# Shaping a minibinder against the immunity protein Imm6

The starting design is a 92-residue minibinder that lays its third and fourth helices, and the loop between them, against the immunity protein Imm6 from the Terrabacteria group. Every structure described here, and every gain, loss or neutral effect, is a computational estimate rather than a measurement.

Target sequence: MENYKLANFMQILTECLSSYLKKKEDIVFVKKTLEMTQDFLLDKETVSPDALYDRLENINEEDILTYFDLDKESAPSVWVCIADFVAYICKLSYDESGEKYLPETIEAVDEATLTEFFTQYKENLSLFSDLSVAATTALQEKEVDLTDEAVHTYYVQLFGDDK

Starting binder sequence: IEEQIEKLKNPPDTPDGQVALFSEVIRVARETGDKNLNLIARFIEIAKSGIVYHQKNPEKRYTPEEEELALKKFRDRSIRMLEWWLEQKRKQ

A model of the two together, with the target as the first chain:
Amino acid sequence: MENYKLANFMQILTECLSSYLKKKEDIVFVKKTLEMTQDFLLDKETVSPDALYDRLENINEEDILTYFDLDKESAPSVWVCIADFVAYICKLSYDESGEKYLPETIEAVDEATLTEFFTQYKENLSLFSDLSVAATTALQEKEVDLTDEAVHTYYVQLFGDDK
Amino acid sequence: IEEQIEKLKNPPDTPDGQVALFSEVIRVARETGDKNLNLIARFIEIAKSGIVYHQKNPEKRYTPEEEELALKKFRDRSIRMLEWWLEQKRKQ
Repeated sequence: MENYKLANFMQILTECLSSYLKKKEDIVFVKKTLEMTQDFLLDKETVSPDALYDRLENINEEDILTYFDLDKESAPSVWVCIADFVAYICKLSYDESGEKYLPETIEAVDEATLTEFFTQYKENLSLFSDLSVAATTALQEKEVDLTDEAVHTYYVQLFGDDK
Repeated sequence: IEEQIEKLKNPPDTPDGQVALFSEVIRVARETGDKNLNLIARFIEIAKSGIVYHQKNPEKRYTPEEEELALKKFRDRSIRMLEWWLEQKRKQ
């Protein structure tokens, strides 16, 4: 289960963001999506990569792209973090599945996606004064491994910067 | 951007032409350097990528009817997002 420590860290951070969406139906949709990403992180066989991708975009318009388009009130940085995280988990899921084909935007997920997630998360920390305490409390309660090198680097970026 | 909206409202007749139009819209939006427009471009790219995935994967291929519906949905959504951006710019 290589590199799931960073994904678990991001899962907890992203769960803290869902309540900052303005519409209750969007909160419910995102929480269900994050249950699916959590299920994948616990057992990669429980959720297919296509099922995760459908949460981002699908023909029936029950997806993150549509709900972001309809939401003119919530901070875009909240949606960007959610989308980047789900795309990151999609990439992990497609990689584990061995499927020959995957969406090009998922194939392109890389370190720049992570950089954007954490940059936008920092923006959310500045927008929502109680998010820092909520996030760090959740990380402690879930006993996230903050000693992992990548996790520690991003943790310091988000919570250790005094500027 | 207004030109791109007009093209989306009067799209090419073929699915491949419409995919190319989405690629053009994405490129133009990213060249502006505007943060909100770059975000919009990324959501358009996700939609385009989904269409192409269903074109390339024999096991997941859309029927012609499903493809036409998906293309129309993504054009309409793209138009709404780009028109929202233009409105925000005019308020500045």

On binder helix 3, L39 and F43 cover a hydrophobic patch formed by target L65, F68 and V80, while R42 pairs with target D84 and E116. Binder Y53 and the following loop gather around target D50 and Y101. Helix 4 surrounds target I59, then offers positive side chains to target E57, D63 and D69. All changes below are in the binder.

## 1. What happens when F43M and Y53F are made together in helix 3?

The pair is predicted to impair binding, and the starting design remains the running best. Originally, binder F43 rests against target L65 and F68, and binder Y53 hydrogen-bonds to target D50. The changes remove an aromatic ring at 43 and a hydroxyl at 53. The variant cannot be placed reliably on the target, and either change could be responsible.

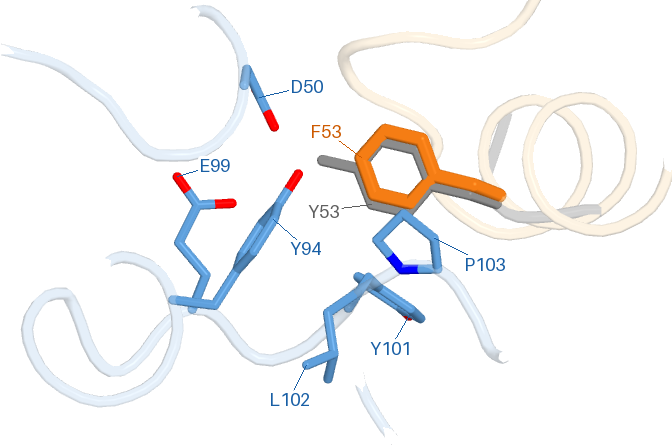
Y53F is shown with the old side chain in gray, the new one in orange, and target residues including D50, Y101, L102 and P103 in blue. Only one of the repeated predictions is pictured each time, with dashes for its possible hydrogen bonds; a bond that most other predictions lack is treated as absent in the text.

## 2. How does L39I in helix 3 fare?

This variant is a better predicted binder and becomes the running best. Isoleucine meets target F68 and V80, just as leucine does. Elsewhere, binder K35 gains a salt bridge to target E123 and binder M81 reaches target F68, while some packing against target D50 and I59 disappears. Branching nearer the backbone may suit the patch, though the contacts at 39 do not show why.

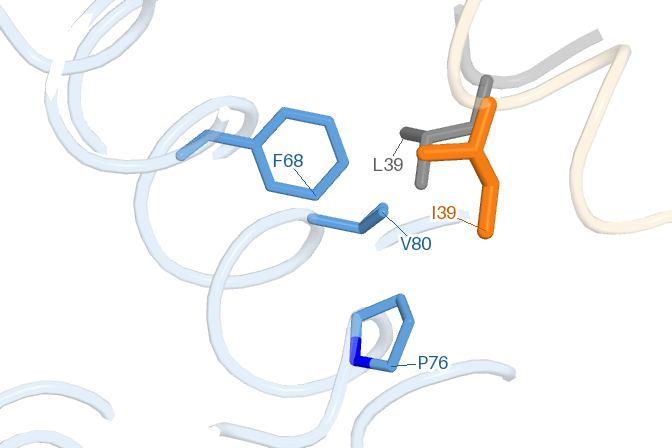
L39I is shown with target F68, P76 and V80.

## 3. What does A70R do in helix 4?

It underperforms badly in silico and is dropped. Alanine lies against target I59. Arginine keeps that contact and adds a salt bridge to target E57 and a hydrogen bond to the backbone of target N58, while binder I46 loses target L65. The added bonds do not explain the result; perhaps fitting a long, charged side chain here costs more than they return.

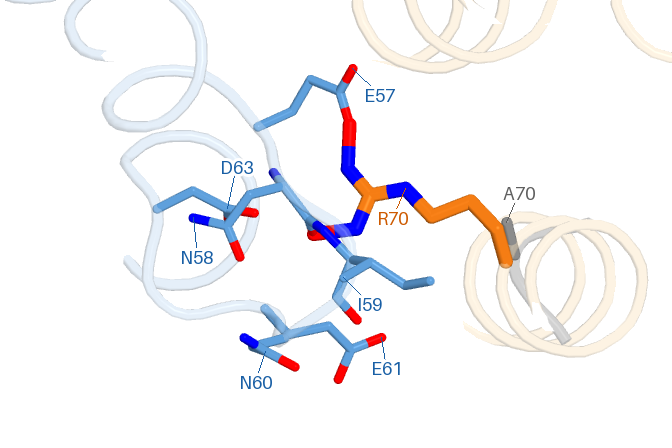
A70R is shown with target residues including E57, N58 and I59.

## 4. How does E66Y in helix 4 compare?

It is a far poorer predicted binder, so E66 stays. The glutamate flanks target I59, presumably using the nonpolar part of its side chain. A rigid ring may not fit there, but the variant has no dependable modelled position in which to check this.

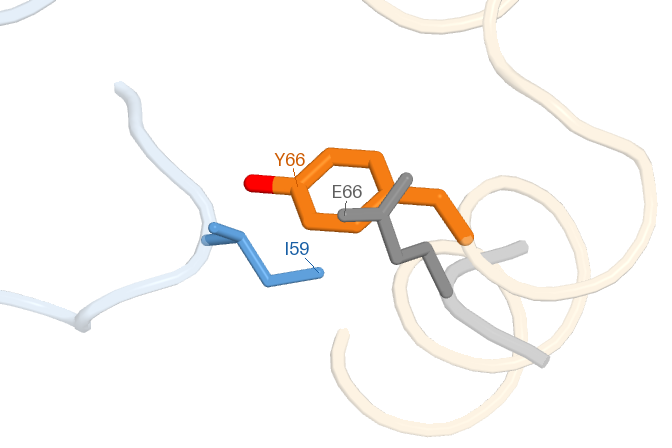
E66Y is shown beside target I59.

## 5. What follows from K73T in helix 4?

The change is predicted to impair binding severely and is not kept. Lysine hydrogen-bonds to the backbone of target I59 and lies along target E61. Threonine may be too short to do the same, and it is less at home in a helix. How this variant would dock is uncertain.

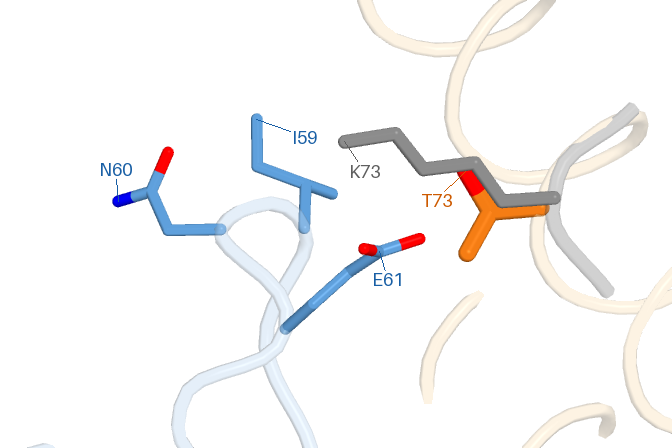
K73T is shown with target I59, N60 and E61.

## 6. What is the effect of N57H in the loop?

The variant underperforms in silico, leaving the running best unchanged. Asparagine and histidine both touch target Y101, and the variant even adds packing elsewhere, including binder F43 against target W79. The contacts do not account for the decline.

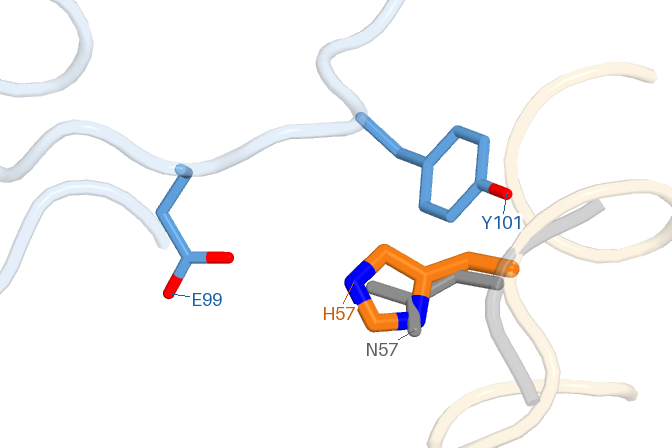
N57H is shown with target E99 and Y101.

## 7. How does I39F in helix 3 turn out?

Phenylalanine makes a poorer predicted binder, so I39 is retained. Where isoleucine touches target F68 and V80, the ring touches P76 and V80, and the salt bridge from binder K35 to target E123 is lost. With leucine also ranking below isoleucine, shape seems to matter here beyond hydrophobicity alone.

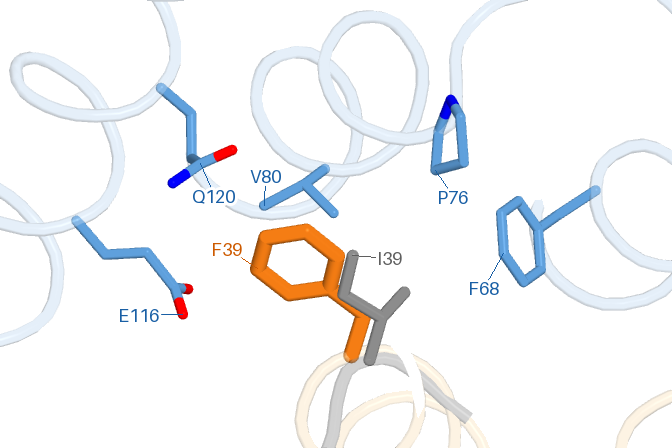
I39F is shown with target residues including F68, P76 and V80.

## 8. What comes of A70S in helix 4?

Serine is predicted to impair binding greatly, and alanine stays. The change adds a hydroxyl where a methyl group meets target I59, and no trustworthy arrangement of the complex emerges. Taken with A70R, this suggests that the position needs a side chain both small and nonpolar.

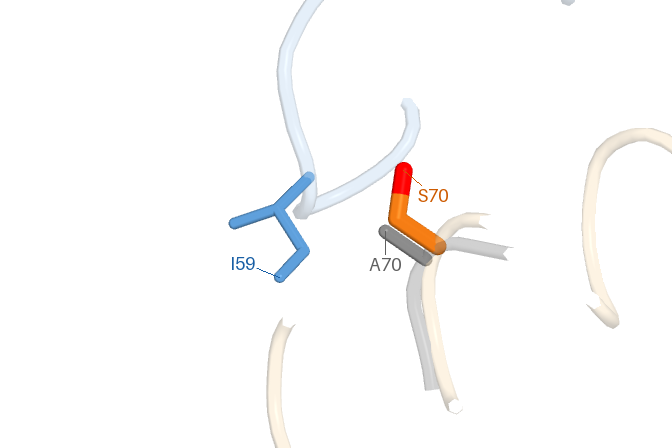
A70S is shown beside target I59.

## 9. What does I46E do in helix 3?

It underperforms the running best in silico and is set aside. Like isoleucine, glutamate contacts target L65 and forms a backbone hydrogen bond to target Y53. It also gains a hydrogen bond to target T105. That bond probably does not repay the cost of taking a charge out of water and placing it beside a leucine.

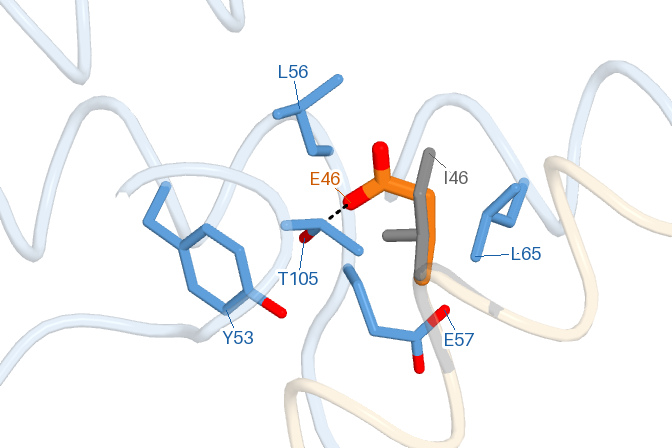
I46E is shown with target Y53, L56, E57, L65 and T105.

## 10. How does F43Q in helix 3 fare?

The result is a poorer predicted binder, so F43 remains. Phenylalanine reaches target L65, F68 and A83. Glutamine loses A83, and binder M81 loses its contact with target F68. A polar amide likely fills this hydrophobic site less well than a broad ring.

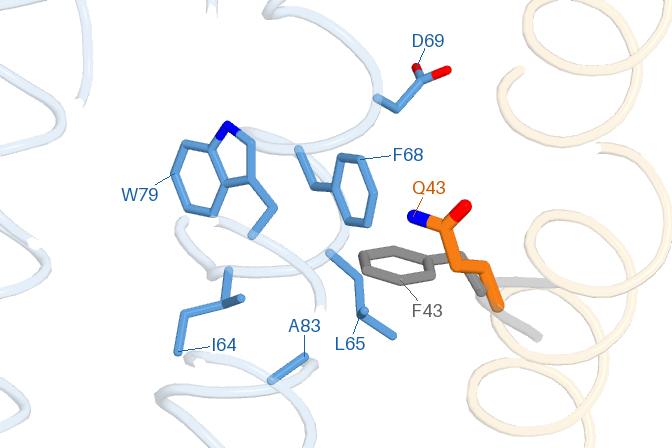
F43Q is shown with target residues including L65, F68, W79 and A83.

## 11. What happens with N36A in helix 3?

Predicted binding is about the same, and the change is not carried forward. Asparagine only grazes target P76, and alanine makes no consistent contact, as suits a peripheral position. The salt bridge from binder K35 to target E123 disappears here too, which suggests that it contributes little.

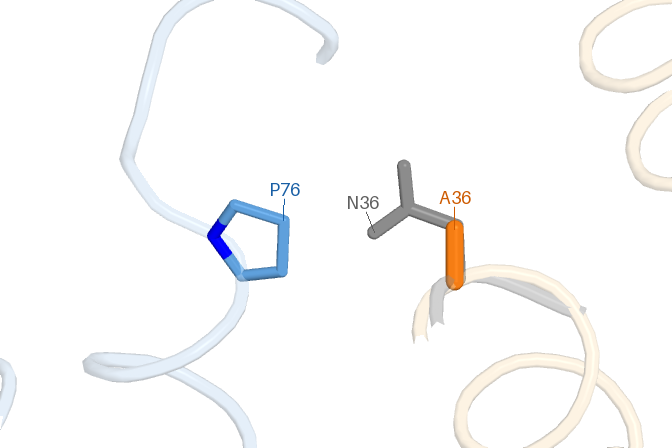
N36A is shown beside target P76.

## 12. What do K60R in the loop and K73Q in helix 4 do together?

They are predicted to improve binding, and both join L39I in the running best. Lysine at 60 forms a salt bridge with target D50, whereas arginine's broad guanidinium group spans target D50 and D54. Glutamine at 73 preserves the hydrogen bond to the backbone of target I59 and the contact with target E61.

Elsewhere, helix 3 gains packing against target Y53, P76 and W79 but loses its backbone hydrogen bonds to target Y53, and binder A70 loses target I59. The extra salt bridge is a plausible source of the gain, but neither change is tested alone.

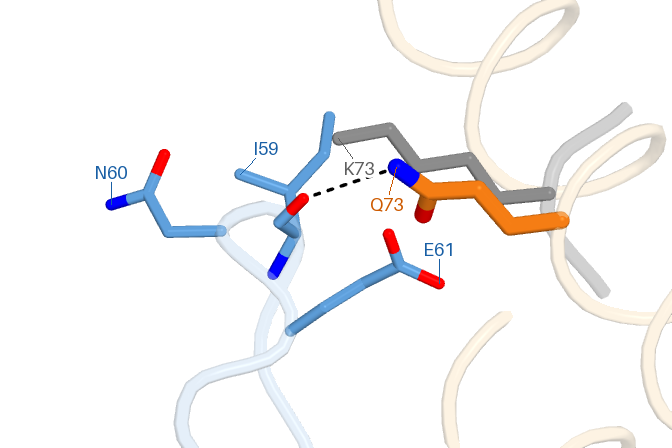
K73Q is shown with target I59, N60 and E61.

## 13. How does N57K in the loop compare?

It is a much poorer predicted binder and is discarded. Lysine keeps asparagine's contact with target Y101 and adds a salt bridge to target D50. However, binder R60 loses its bridges to target D50 and D54, with binder R61 taking up D54. The new charge appears to compete with a neighbour for the same acidic partner.

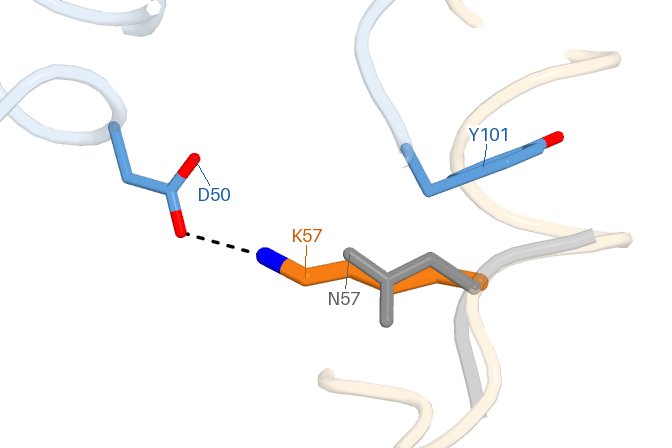
N57K is shown with target D50 and Y101.

## 14. What is the effect of L69H in helix 4?

Histidine is predicted to impair binding, so L69 stays. Leucine sits against target I59, which histidine hardly reaches. The flatter, more polar ring probably gives that hydrophobic side chain less cover.

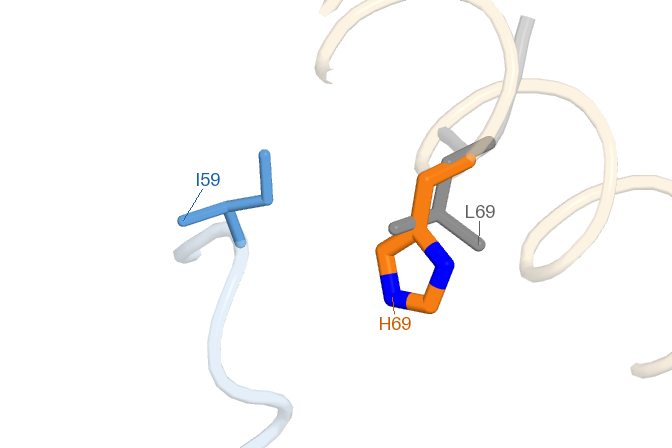
L69H is shown beside target I59.

## 15. What follows from N57I in the loop?

This variant underperforms in silico and is not kept. Isoleucine touches target Y101 as asparagine does, but neighbouring binder P58 no longer does so. Histidine, lysine and isoleucine all retain the Y101 contact yet rank lower, so asparagine's value may lie in supporting the loop's shape.

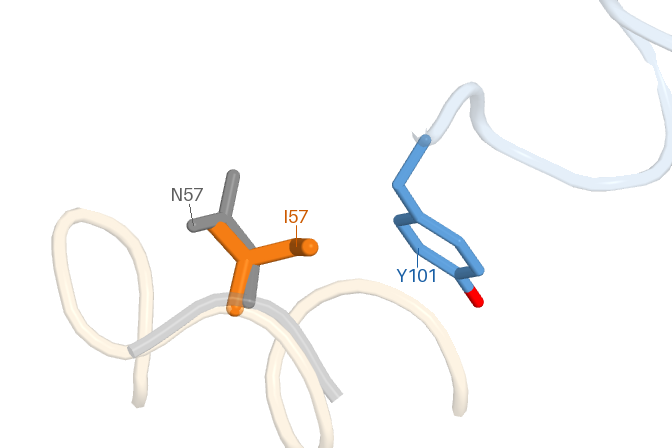
N57I is shown beside target Y101.

## 16. How does I46T in helix 3 turn out?

Threonine is predicted to impair binding sharply, and I46 is retained. The residue's contact shifts from target L65 to target E57, and binder Y53 parts from the target's own Y53. Since glutamate also ranks lower here, a sizeable nonpolar side chain seems to be preferred.

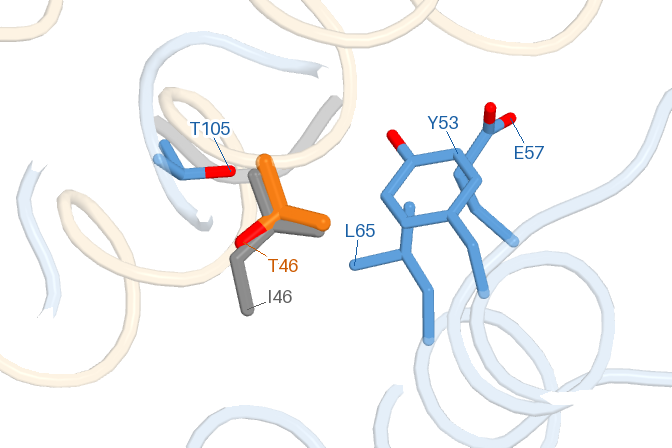
I46T is shown with target Y53, E57, L65 and T105.

## 17. What comes of G50N in helix 3?

It gives a poorer predicted binder, so glycine stays. Glycine only brushes target Y53 and E57, while asparagine hydrogen-bonds to the former and leans on the latter. Some other packing is gained, but binder I39 loses target F68 and P76. Added bulk may tilt the helix away from the hydrophobic patch.

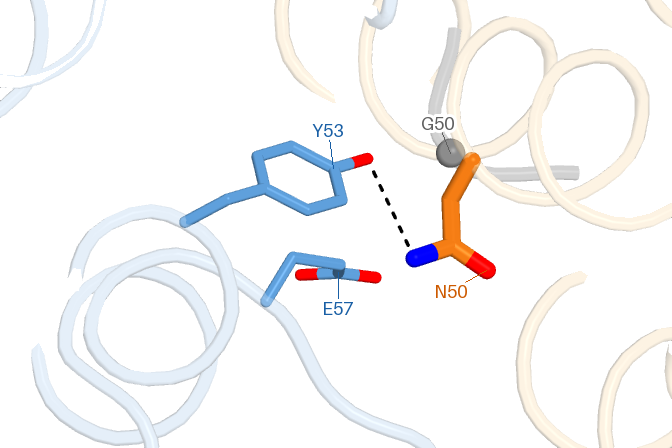
G50N is shown with target Y53 and E57.

## 18. What does R77K do in helix 4?

It outperforms the running best by a wide margin in silico and is kept. Lysine preserves arginine's salt bridge to target E61, hydrogen bond to target T66 and contacts with target L65 and D69, and now also nestles against E61 and T66. On helix 3, binder I40 gains target F68 and binder F43 gains target I64 and V80, although binder I46 loses target L65. The slimmer side chain may let the helices settle more snugly.

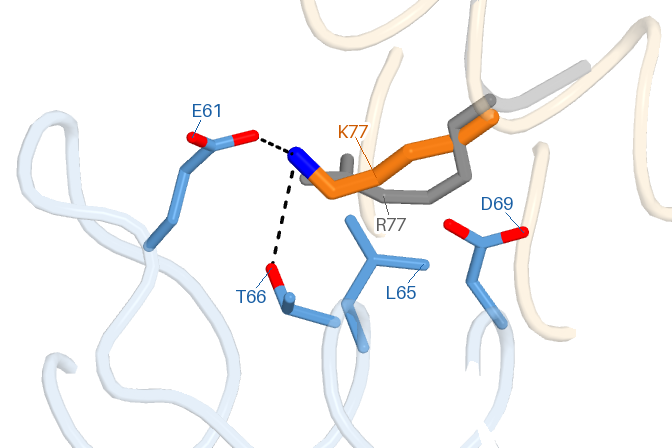
R77K is shown with target E61, L65, T66 and D69.

## The best design overall

The top-ranked variant carries L39I, K60R, K73Q and R77K. It is a far better predicted binder than the start, and its interface is modelled with confidence.

Final binder sequence: IEEQIEKLKNPPDTPDGQVALFSEVIRVARETGDKNLNIIARFIEIAKSGIVYHQKNPERRYTPEEEELALKQFRDKSIRMLEWWLEQKRKQ

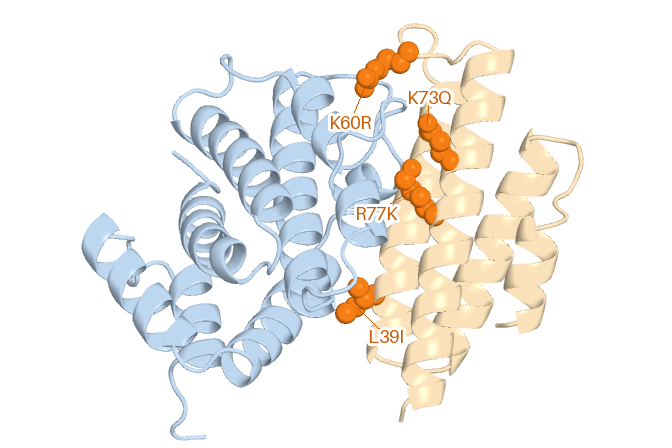
The whole final complex is shown with the target in pale blue, the binder in pale orange, and the side chains that differ from the start as orange spheres.

## What Imm6 wants from a binder

On binder helix 3, the predictions favor well-fitted hydrophobic side chains: isoleucine at 39 against target F68, P76 and V80, phenylalanine at 43 among target L65, F68 and W79, and isoleucine at 46. Glycine is preferred to asparagine at 50. Binder R42, S49 and Y53 make polar contacts in both the starting and final designs, though no variant isolates their value.

In the binder's loop, they favor asparagine at 57 beside target Y101, and arginine at 60 facing target D50 and D54, at least when paired with Q73. On helix 4, they favor E66, L69 and a small nonpolar A70 near target I59, a hydrogen-bond donor at 73 long enough to reach that residue's backbone, and lysine at 77 next to target E61 and T66.

The predictions argue against polar replacements at 43, 46, 69 and 70, aromatic rings at 39 and 66, and a competing positive charge at 57. New hydrogen bonds or salt bridges often accompany a poorer predicted binder, while the favored changes are modest ones that preserve a residue's existing contacts.